# Reading an antibody interface on a bacterial family 2 glycosyltransferase

The surface covered by this antibody Fv took in exposed strand edges, neighbouring loops and parts of the helices of a bacterial glycosyltransferase family 2 protein. It offered a mix of hydrophobic side chains, charges and accessible backbone.

Target sequence: MMDNFPSVSIVIVNLNGKHHLHDCFQSIQRLNYPKDKIEVILVDNGSTDGSVEYVSKKFSWVKLICN

Starting Fv: VH: EVQLVQSGAEVKKPGESLKISCRGSGYTNINFWIGWVRQMPGKGLEWMGIIHYLTSDTRYSPSFQGQVTISADKSINTAYLQWSSLKASDTAMYYCARAEYILLLEVLTFQYWGQGTLVTVSS VL: DIQMTQSPSSLSASVGDRVTITCRASQSIGSYLNWYQQKPGKTPKLLIYAASYLYSGVPSRFSGSGSGTDFTLTISSLQPEDFATYYCQQVYDEDNLSFGQGTKVEIK

This is the structural model for those sequences.
């Protein structure tokens, strides 16, 4: 009930941006914020560059939604 | 909401093959695993193995390696557990469960469970 | 292989009692431990993840503690619907997500 750190959802939209995803998610992991209070959602809009496979393997904690 | 529906109960004889299924629905997040868990009559839960929905990466408990095959068909959102030759000792309840990592904690958890498939193997 | 040993194997308690169940890992697993409840004839359900985090929708009378090798599930005030078997599961070694043998809780 008493919570100084509200829950946060970070939504990232992606289309063929694989080359940016590593630094983006790694930066989120380094945030000075409780890890039990952050969810991260990648919304992929039909990438063909291997973005979805890359994220599922390298950032297992990311929720994936494919449009 | 996520739902897992398993195939119906089976009564088999030793030596017969069997493939049971776990069909999922209600997905928005597709970054998950499907695991199989055995519960022998009156006994506890035993982890058998898991398969990743997207990559088909498959891992087996050492106790079940070579004893069963875990597979998936993404086109129909279905995972399978398969025996080539059943034994009487395979009589048990078999659960499928969906596992995901929770938040940035990176802790794999079995959050959604199928209703179970009772497999009876007797002469 | 990481072996998970629960104690006691079974217990009987009255409604309102504080119930404590322990789980011991054969090697350190950090906080990579989950707790599940299975009522008779029903499917398991997740209670606690990462040793101490309460899963959504689980009553606040349930709590988890511990790290390393020794873990505890506590029910602060036992209710009739808590008659069930409780399982710990280590998720440190993702190549063998082993369960404890279970603790059966019976209401007197």
């Amino acid at each position: 009930m008493m919570d100084n750190f509200p829950s946060v959802s970070i939504v990232i939209v992606n289309l063929n941006g694989k080359h940016h995803l590593h630094d983006c998610f790694q930066s989120i992991q380094r945030l000075n914020y409780p890890k039990d209070k952050i969810e991260v959602i990648l919304v992929d809009n039909g990438s063909t560059d291997g973005s979805v496979e890359y994220v599922s393997k390298k950032f297992s904690w990311v929720k994936l939604i494919c449009n | 909401e996520v739902q897992l529906v398993q195939s119906g109960a089976e009564v088999k004889k030793p030596g017969e093959s069997l493939k049971i299924s776990c069909r999922g629905s209600g997905y928005t997040n597709i970054n998950f695993w499907i695991g199989w868990v055995r519960q022998m009559p009156g006994k506890g839960l035993e982890w058998m193995g898991i398969i990743h929905y997207l990559t088909s990466d498959t891992r087996y408990s050492p106790s079940f390696q070579g004893q069963v095959t875990i597979s998936a068909d993404k086109s129909i959102n279905t995972a399978y557990l398969q025996w080539s030759s059943l034994k009487a000792s395979d009589t048990a309840m078999y659960y499928c469960a969906r596992a995901e990592y929770i938040l940035l904690l990176e802790v794999l958890t079995f959050q959604y469970w199928g209703q179970g498939t009772l497999v009876t193997v007797s002469s | 292989d990481i072996q998970m040993t629960q104690s006691p194997s079974s217990l009987s308690a009255s409604v309102g009692d504080r119930v404590t169940i322990t789980c011991r890992a054969s090697q350190s697993i950090g906080s990579y431990l989950n707790w599940y409840q299975q009522k008779p004839g029903k499917t398991p359900k997740l209670l606690i993840y990462a040793a101490s985090y309460l899963y959504s929708g689980v009553p606040s009378r349930f709590s988890g503690s511990g790290s390393g090798t020794d873990f505890t599930l506590t029910i602060s005030s036992l209710q009739p619907e808590d008659f069930a078997t409780y399982y710990c599961q280590q998720v440190y070694d993702e190549d063998n997500l082993s369960f404890g043998q279970g603790t059966k809780v019976e209401i007197k």

Nobody measured binding here: all structures and outcomes came from computational prediction.

Binder residues carry HC or LC for the heavy or light chain, and residues without either label belong to the target. Numbering is sequential along each chain, so don't read it as an antibody scheme. A script chose the changes and applied them to the template, meaning the best design so far, initially the starting Fv.

## 1. LC Y53R

After LC Y53R, the binder was predicted to hold the target about as tightly as the template did. The CDR-L2 tyrosine had rested against D36, and arginine kept that contact while adding a salt bridge. Surface ion pairs often barely repay the cost of shedding water, which may be why this one brought no advantage. The template stayed.

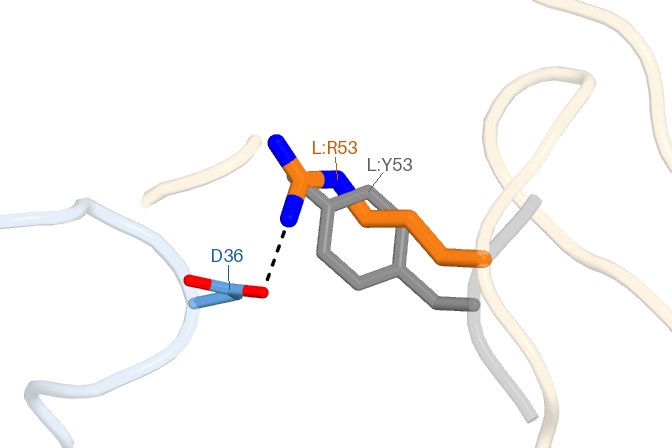
LC Y53R beside target D36, with the old side chain gray, the new one orange and the target blue. The close-ups each come from a single predicted structure, whose polar contacts are dashed; the discussion ignores those that don't recur across predictions.

## 2. HC N29Y + LC Y53R

In the HC N29Y + LC Y53R variant, the modelled hold on the target was essentially unchanged. HC N29, in CDR-H1, had touched K63 and hydrogen-bonded to the L64 backbone. Tyrosine gave up that bond but lay against I41, K63 and I65, while HC N31 lost contact with L64. LC R53 again paired with D36. Broader packing may have offset the losses, and neither change was kept.

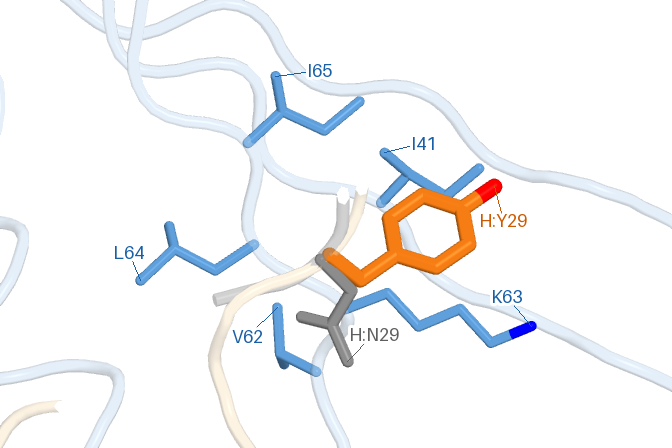
HC N29Y near target I41, K63, L64 and I65.

## 3. HC Y101R

HC Y101R left the predicted interaction undisturbed. Like the tyrosine before it, this CDR-H3 arginine sat against S60 and W61, and it also hydrogen-bonded to S60. Elsewhere, HC T28 reached I65 and HC W33 reached S60, but HC E106 lost its hydrogen bond to W61. The trade apparently came out even, so the template remained.

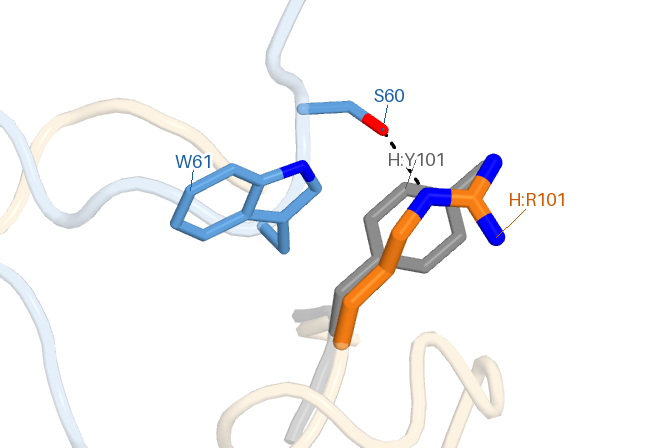
HC Y101R with target S60 and W61.

## 4. HC L104E

Compared with the template, HC L104E produced far looser predicted binding. The CDR-H3 leucine had nestled among I28, K35, I38 and W61, with a main-chain hydrogen bond to K35. The glutamate design could not be placed reliably, so there were no new contacts to read. The likely problem was burying a carboxylate in a largely hydrophobic pocket. The change was discarded.

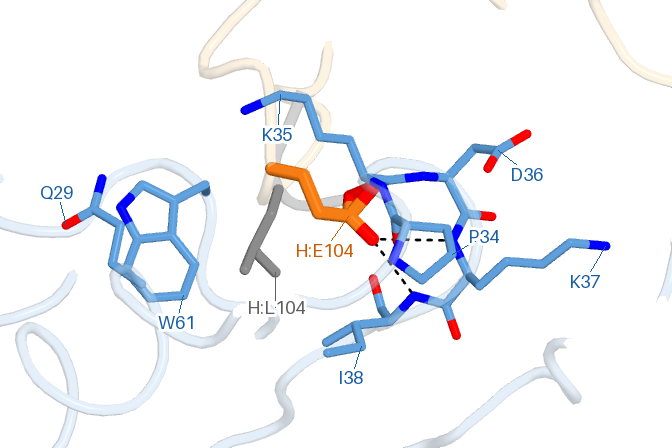
HC L104E with target residues including K35, I38 and W61.

## 5. HC N29Q + HC L104M

After HC N29Q + HC L104M, the binder was expected to grip the target more tightly than the template did. Glutamine preserved the asparagine's K63 contact and its bond to the L64 backbone. Methionine kept the leucine's partners, reached target Q29 and added a main-chain hydrogen bond with I38, although HC E106 lost its bond to W61.

A flexible hydrophobic side chain may have let CDR-H3 settle closer to the strand, but neither change was tested alone, so the credit belongs to the pair. This design became the template.

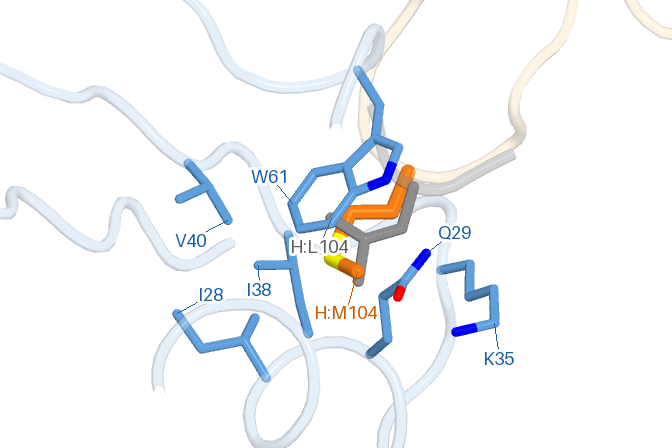
HC L104M among target I28, Q29, K35, I38, V40 and W61.

## 6. HC Q29Y + HC I30E

In the HC Q29Y + HC I30E variant, the computed hold was weaker. Tyrosine touched K63 and I65 but lacked glutamine's bond to L64. Next door in CDR-H1, glutamate retained the isoleucine's backbone pairing with L64 while losing its packing against L64 and C66. HC T55 also parted from K57, and HC L103 from I38. Either the missing amide or the charge at a hydrophobic spot could have contributed, and both changes were dropped.

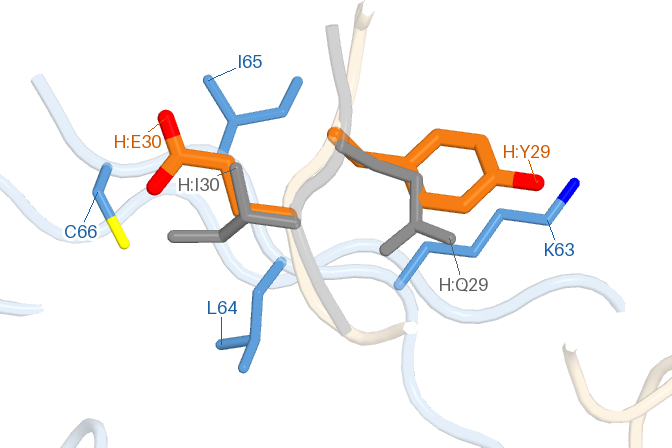
HC Q29Y + HC I30E along target K63, L64, I65 and C66.

## 7. HC L103Y

With HC L103Y, the modelled interaction was neither reinforced nor undermined. The CDR-H3 leucine had lain across D36, I38 and E39. Tyrosine extended that footprint to K37, while HC E106 lost its hydrogen bond to target Q29. Covering more of this mostly charged patch seemed to be worth little, and leucine stayed.

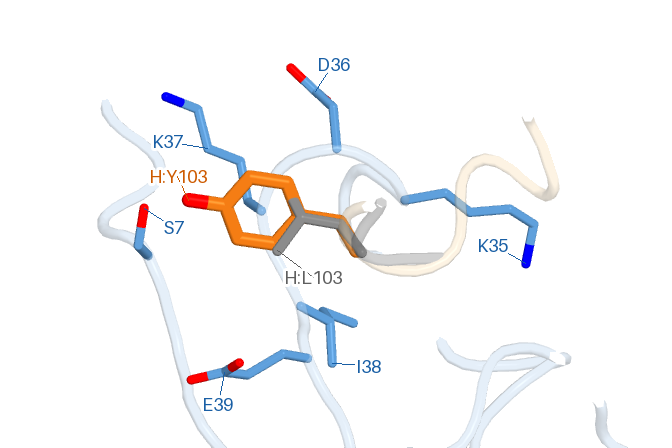
HC L103Y beside target D36, K37, I38 and E39.

## 8. HC L54Y

Set against the template, HC L54Y gave roughly equivalent predicted binding. This CDR-H2 leucine had only grazed V52, S56 and L64. Tyrosine made fuller contact with V52 and hydrogen-bonded to E53, but HC T55 came away from K57. A bond at the rim competes with water, which may have limited its value. The change was not adopted.

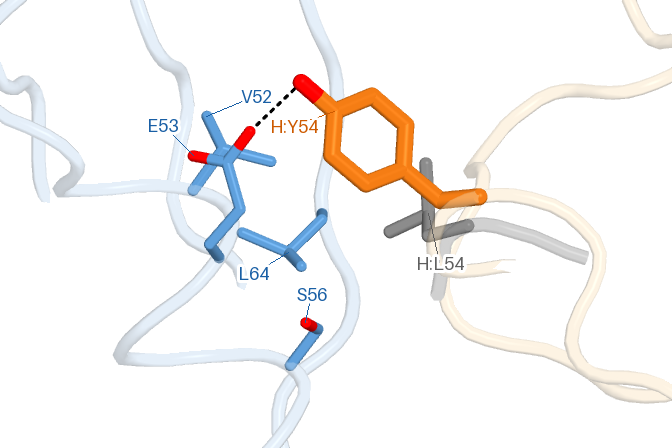
HC L54Y near target V52, E53, S56 and L64.

## 9. HC N31D

After HC N31D, the binder was predicted to hold on far more loosely than the template did. The CDR-H1 asparagine had fitted against S56 and L64 and hydrogen-bonded to the backbone of S60 and V62. No trustworthy arrangement emerged with aspartate. Although almost the same shape, its charged side chain cannot donate hydrogen bonds and would probably repel backbone carbonyls. Asparagine was retained.

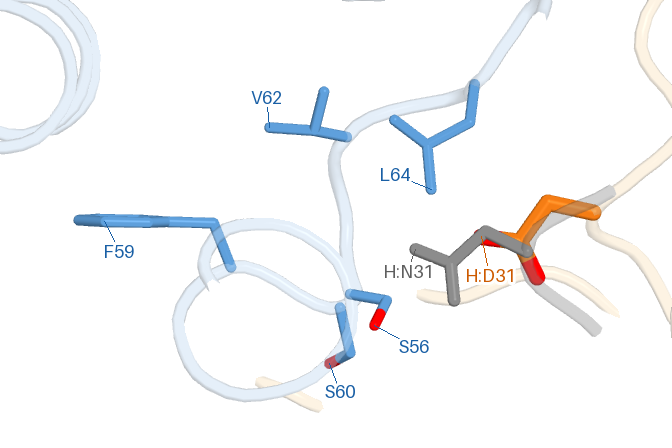
HC N31D with target S56, S60, V62 and L64.

## 10. HC Y101N

In the HC Y101N variant, the predicted hold was stronger. Asparagine maintained the tyrosine's contacts with S60 and W61 and added a hydrogen bond to S60. Arginine had also bonded to S60 without benefit, albeit on an earlier template, so the bond alone was probably not the whole story. A compact, neutral amide may have supplied it at less cost. HC N101 was carried forward.

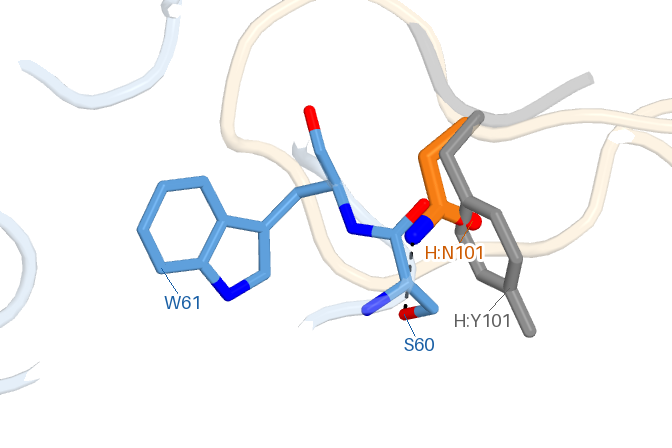
HC Y101N beside target S60 and W61.

## 11. HC L103G

HC L103G left the computed interaction about where it was. In place of leucine's packing with D36, I38 and E39, glycine merely brushed K35, I38 and W61. Packing also lapsed between HC T55 and K57, HC N101 and S60, and HC M104 and V40. The contacts don't explain why this cost so little, but together with design 7 it suggested an undemanding position. The template kept leucine.

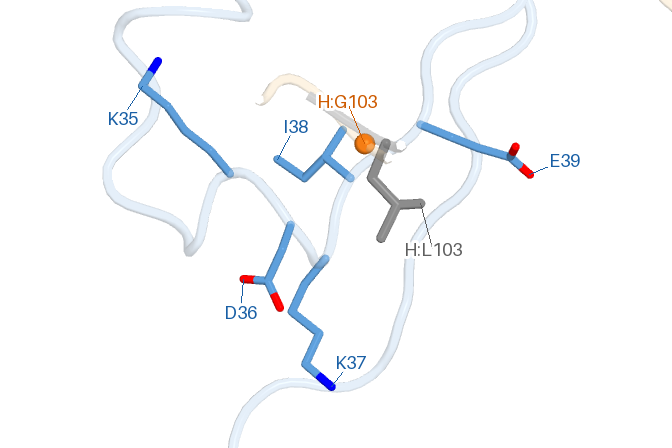
HC L103G along the target stretch from K35 to E39.

## 12. HC Q29M

Relative to the template, HC Q29M produced much looser modelled binding. Methionine still touched K63 but could not replace glutamine's hydrogen bond to the L64 backbone. HC T28 gained contact with I65, whereas HC N101 stopped packing against S60 and W61, and HC M104 against V40.

Losing the amide may have shifted the binder's seating. Tyrosine had been tolerated without that bond in design 2, but on a different template and with extra packing that methionine lacked. Glutamine stayed.

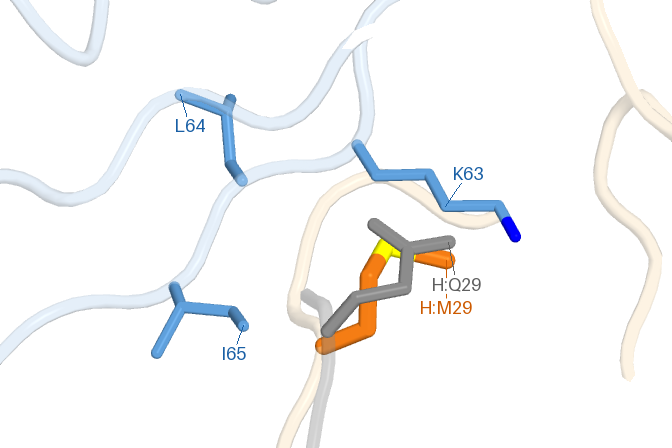
HC Q29M near target K63, L64 and I65.

## 13. HC Q29Y + HC N101T

After HC Q29Y + HC N101T, the expected grip was looser than the template's. Tyrosine again exchanged the L64 bond for contact with I65. Threonine still touched S60 and bonded to its backbone, but lost the asparagine's contact with W61. HC M104 also lost its main-chain bond with I38. With both loops altered, the cost could not be assigned to either change, and neither was kept.

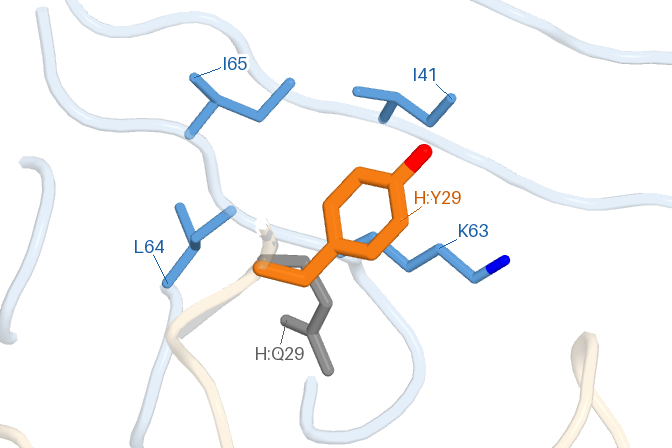
HC Q29Y with target I41, K63, L64 and I65.

## 14. HC Q29Y + HC M104L

In the HC Q29Y + HC M104L variant, the modelled hold was far weaker. Tyrosine spread over I41, K63 and I65 without bonding to L64. Leucine still met K35, I38 and W61, but lacked methionine's reach to target I28, Q29 and V40 and its backbone bond with I38. This removed both residues introduced in design 5, supporting their joint value without separating their roles. The template stood.

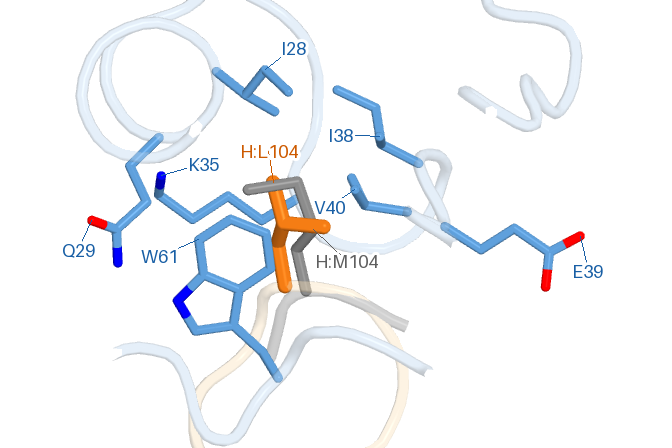
HC M104L among target I28, Q29, K35, I38, V40 and W61.

## 15. HC T55H

The predicted interaction was undisturbed by HC T55H. This CDR-H2 threonine had leaned on K57, and histidine touched S56 as well. A little more contact with polar surface residues apparently added nothing useful, so threonine remained.

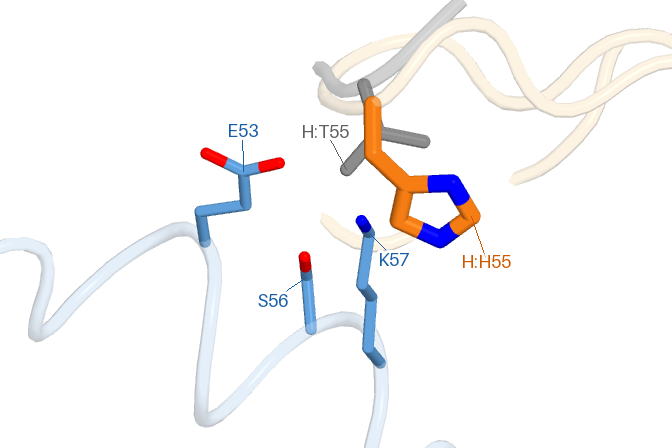
HC T55H near target E53, S56 and K57.

## 16. HC L105V

Compared with the template, HC L105V produced tighter computed binding. Valine met K35 and D36 just as the CDR-H3 leucine had, and HC T55 slipped off K57, so the contacts don't account for the gain. One possibility is that a β-branched side chain steadied the loop beside HC M104. This design became the template.

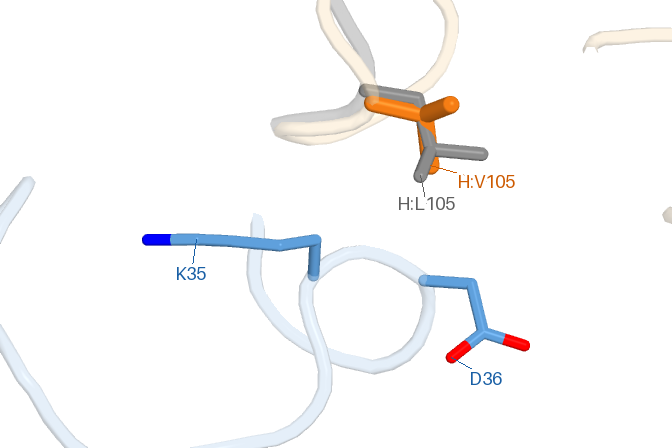
HC L105V beside target K35 and D36.

## 17. HC T55D

After HC T55D, the binder was predicted to hold the target much more loosely than the template did. Threonine had by now only skimmed S56, whereas aspartate formed a salt bridge with K57, and the HC M104 backbone gained a bond to target Q29. However, HC L54 lost contact with V52, and HC L103 with I38 and E39. Desolvating the charge or shifting the binder may have outweighed the new bonds. The change was rejected.

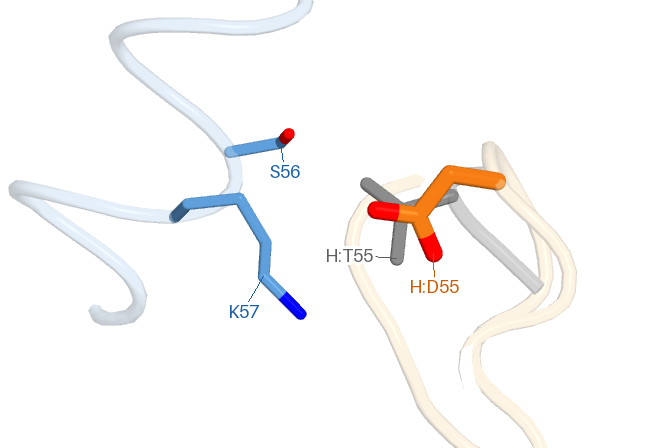
HC T55D with target S56 and K57.

## The resulting Fv

Design 16 was the best overall, combining HC N29Q + HC Y101N + HC L104M + HC L105V with an unaltered LC. Its predicted binding was far stronger than that of the starting Fv, and its interface was modelled with confidence.

Final Fv: VH: EVQLVQSGAEVKKPGESLKISCRGSGYTQINFWIGWVRQMPGKGLEWMGIIHYLTSDTRYSPSFQGQVTISADKSINTAYLQWSSLKASDTAMYYCARAENILMVEVLTFQYWGQGTLVTVSS VL: DIQMTQSPSSLSASVGDRVTITCRASQSIGSYLNWYQQKPGKTPKLLIYAASYLYSGVPSRFSGSGSGTDFTLTISSLQPEDFATYYCQQVYDEDNLSFGQGTKVEIK

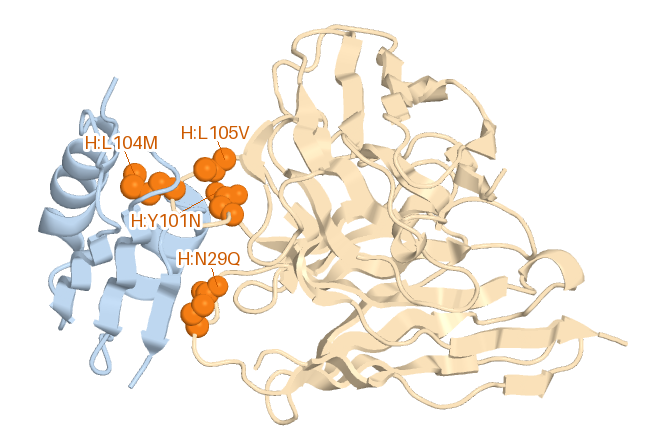
The whole final complex, with the target pale blue, the binder pale orange and side chains that differ from the start as orange spheres.

## What this target wants from a binder

The predictions favored an interface carried by CDR-H1 and CDR-H3, both engaging target backbone. In CDR-H1, that meant glutamine at HC 29 bonding to L64 and asparagine at HC 31 bonding to S60 and V62. A hydrophobic HC 30 against L64 and C66 also looked suitable, though it was never changed alone.

In CDR-H3, they favored a hydrophobic HC 104 in the pocket lined by I28, I38, V40 and W61, with methionine doing best in partnership with HC Q29. Nearby, the preferred residues were a small amide at HC 101, facing S60, and valine at HC 105. HC 103 tolerated both glycine and tyrosine.

The predictions argued most strongly against acidic residues at HC 31, HC 55 and HC 104, and against methionine at HC 29. They gave no reason to chase peripheral contacts: larger rings in CDR-H2 made little difference, and salt bridges to D36 or K57 never came with better predicted binding.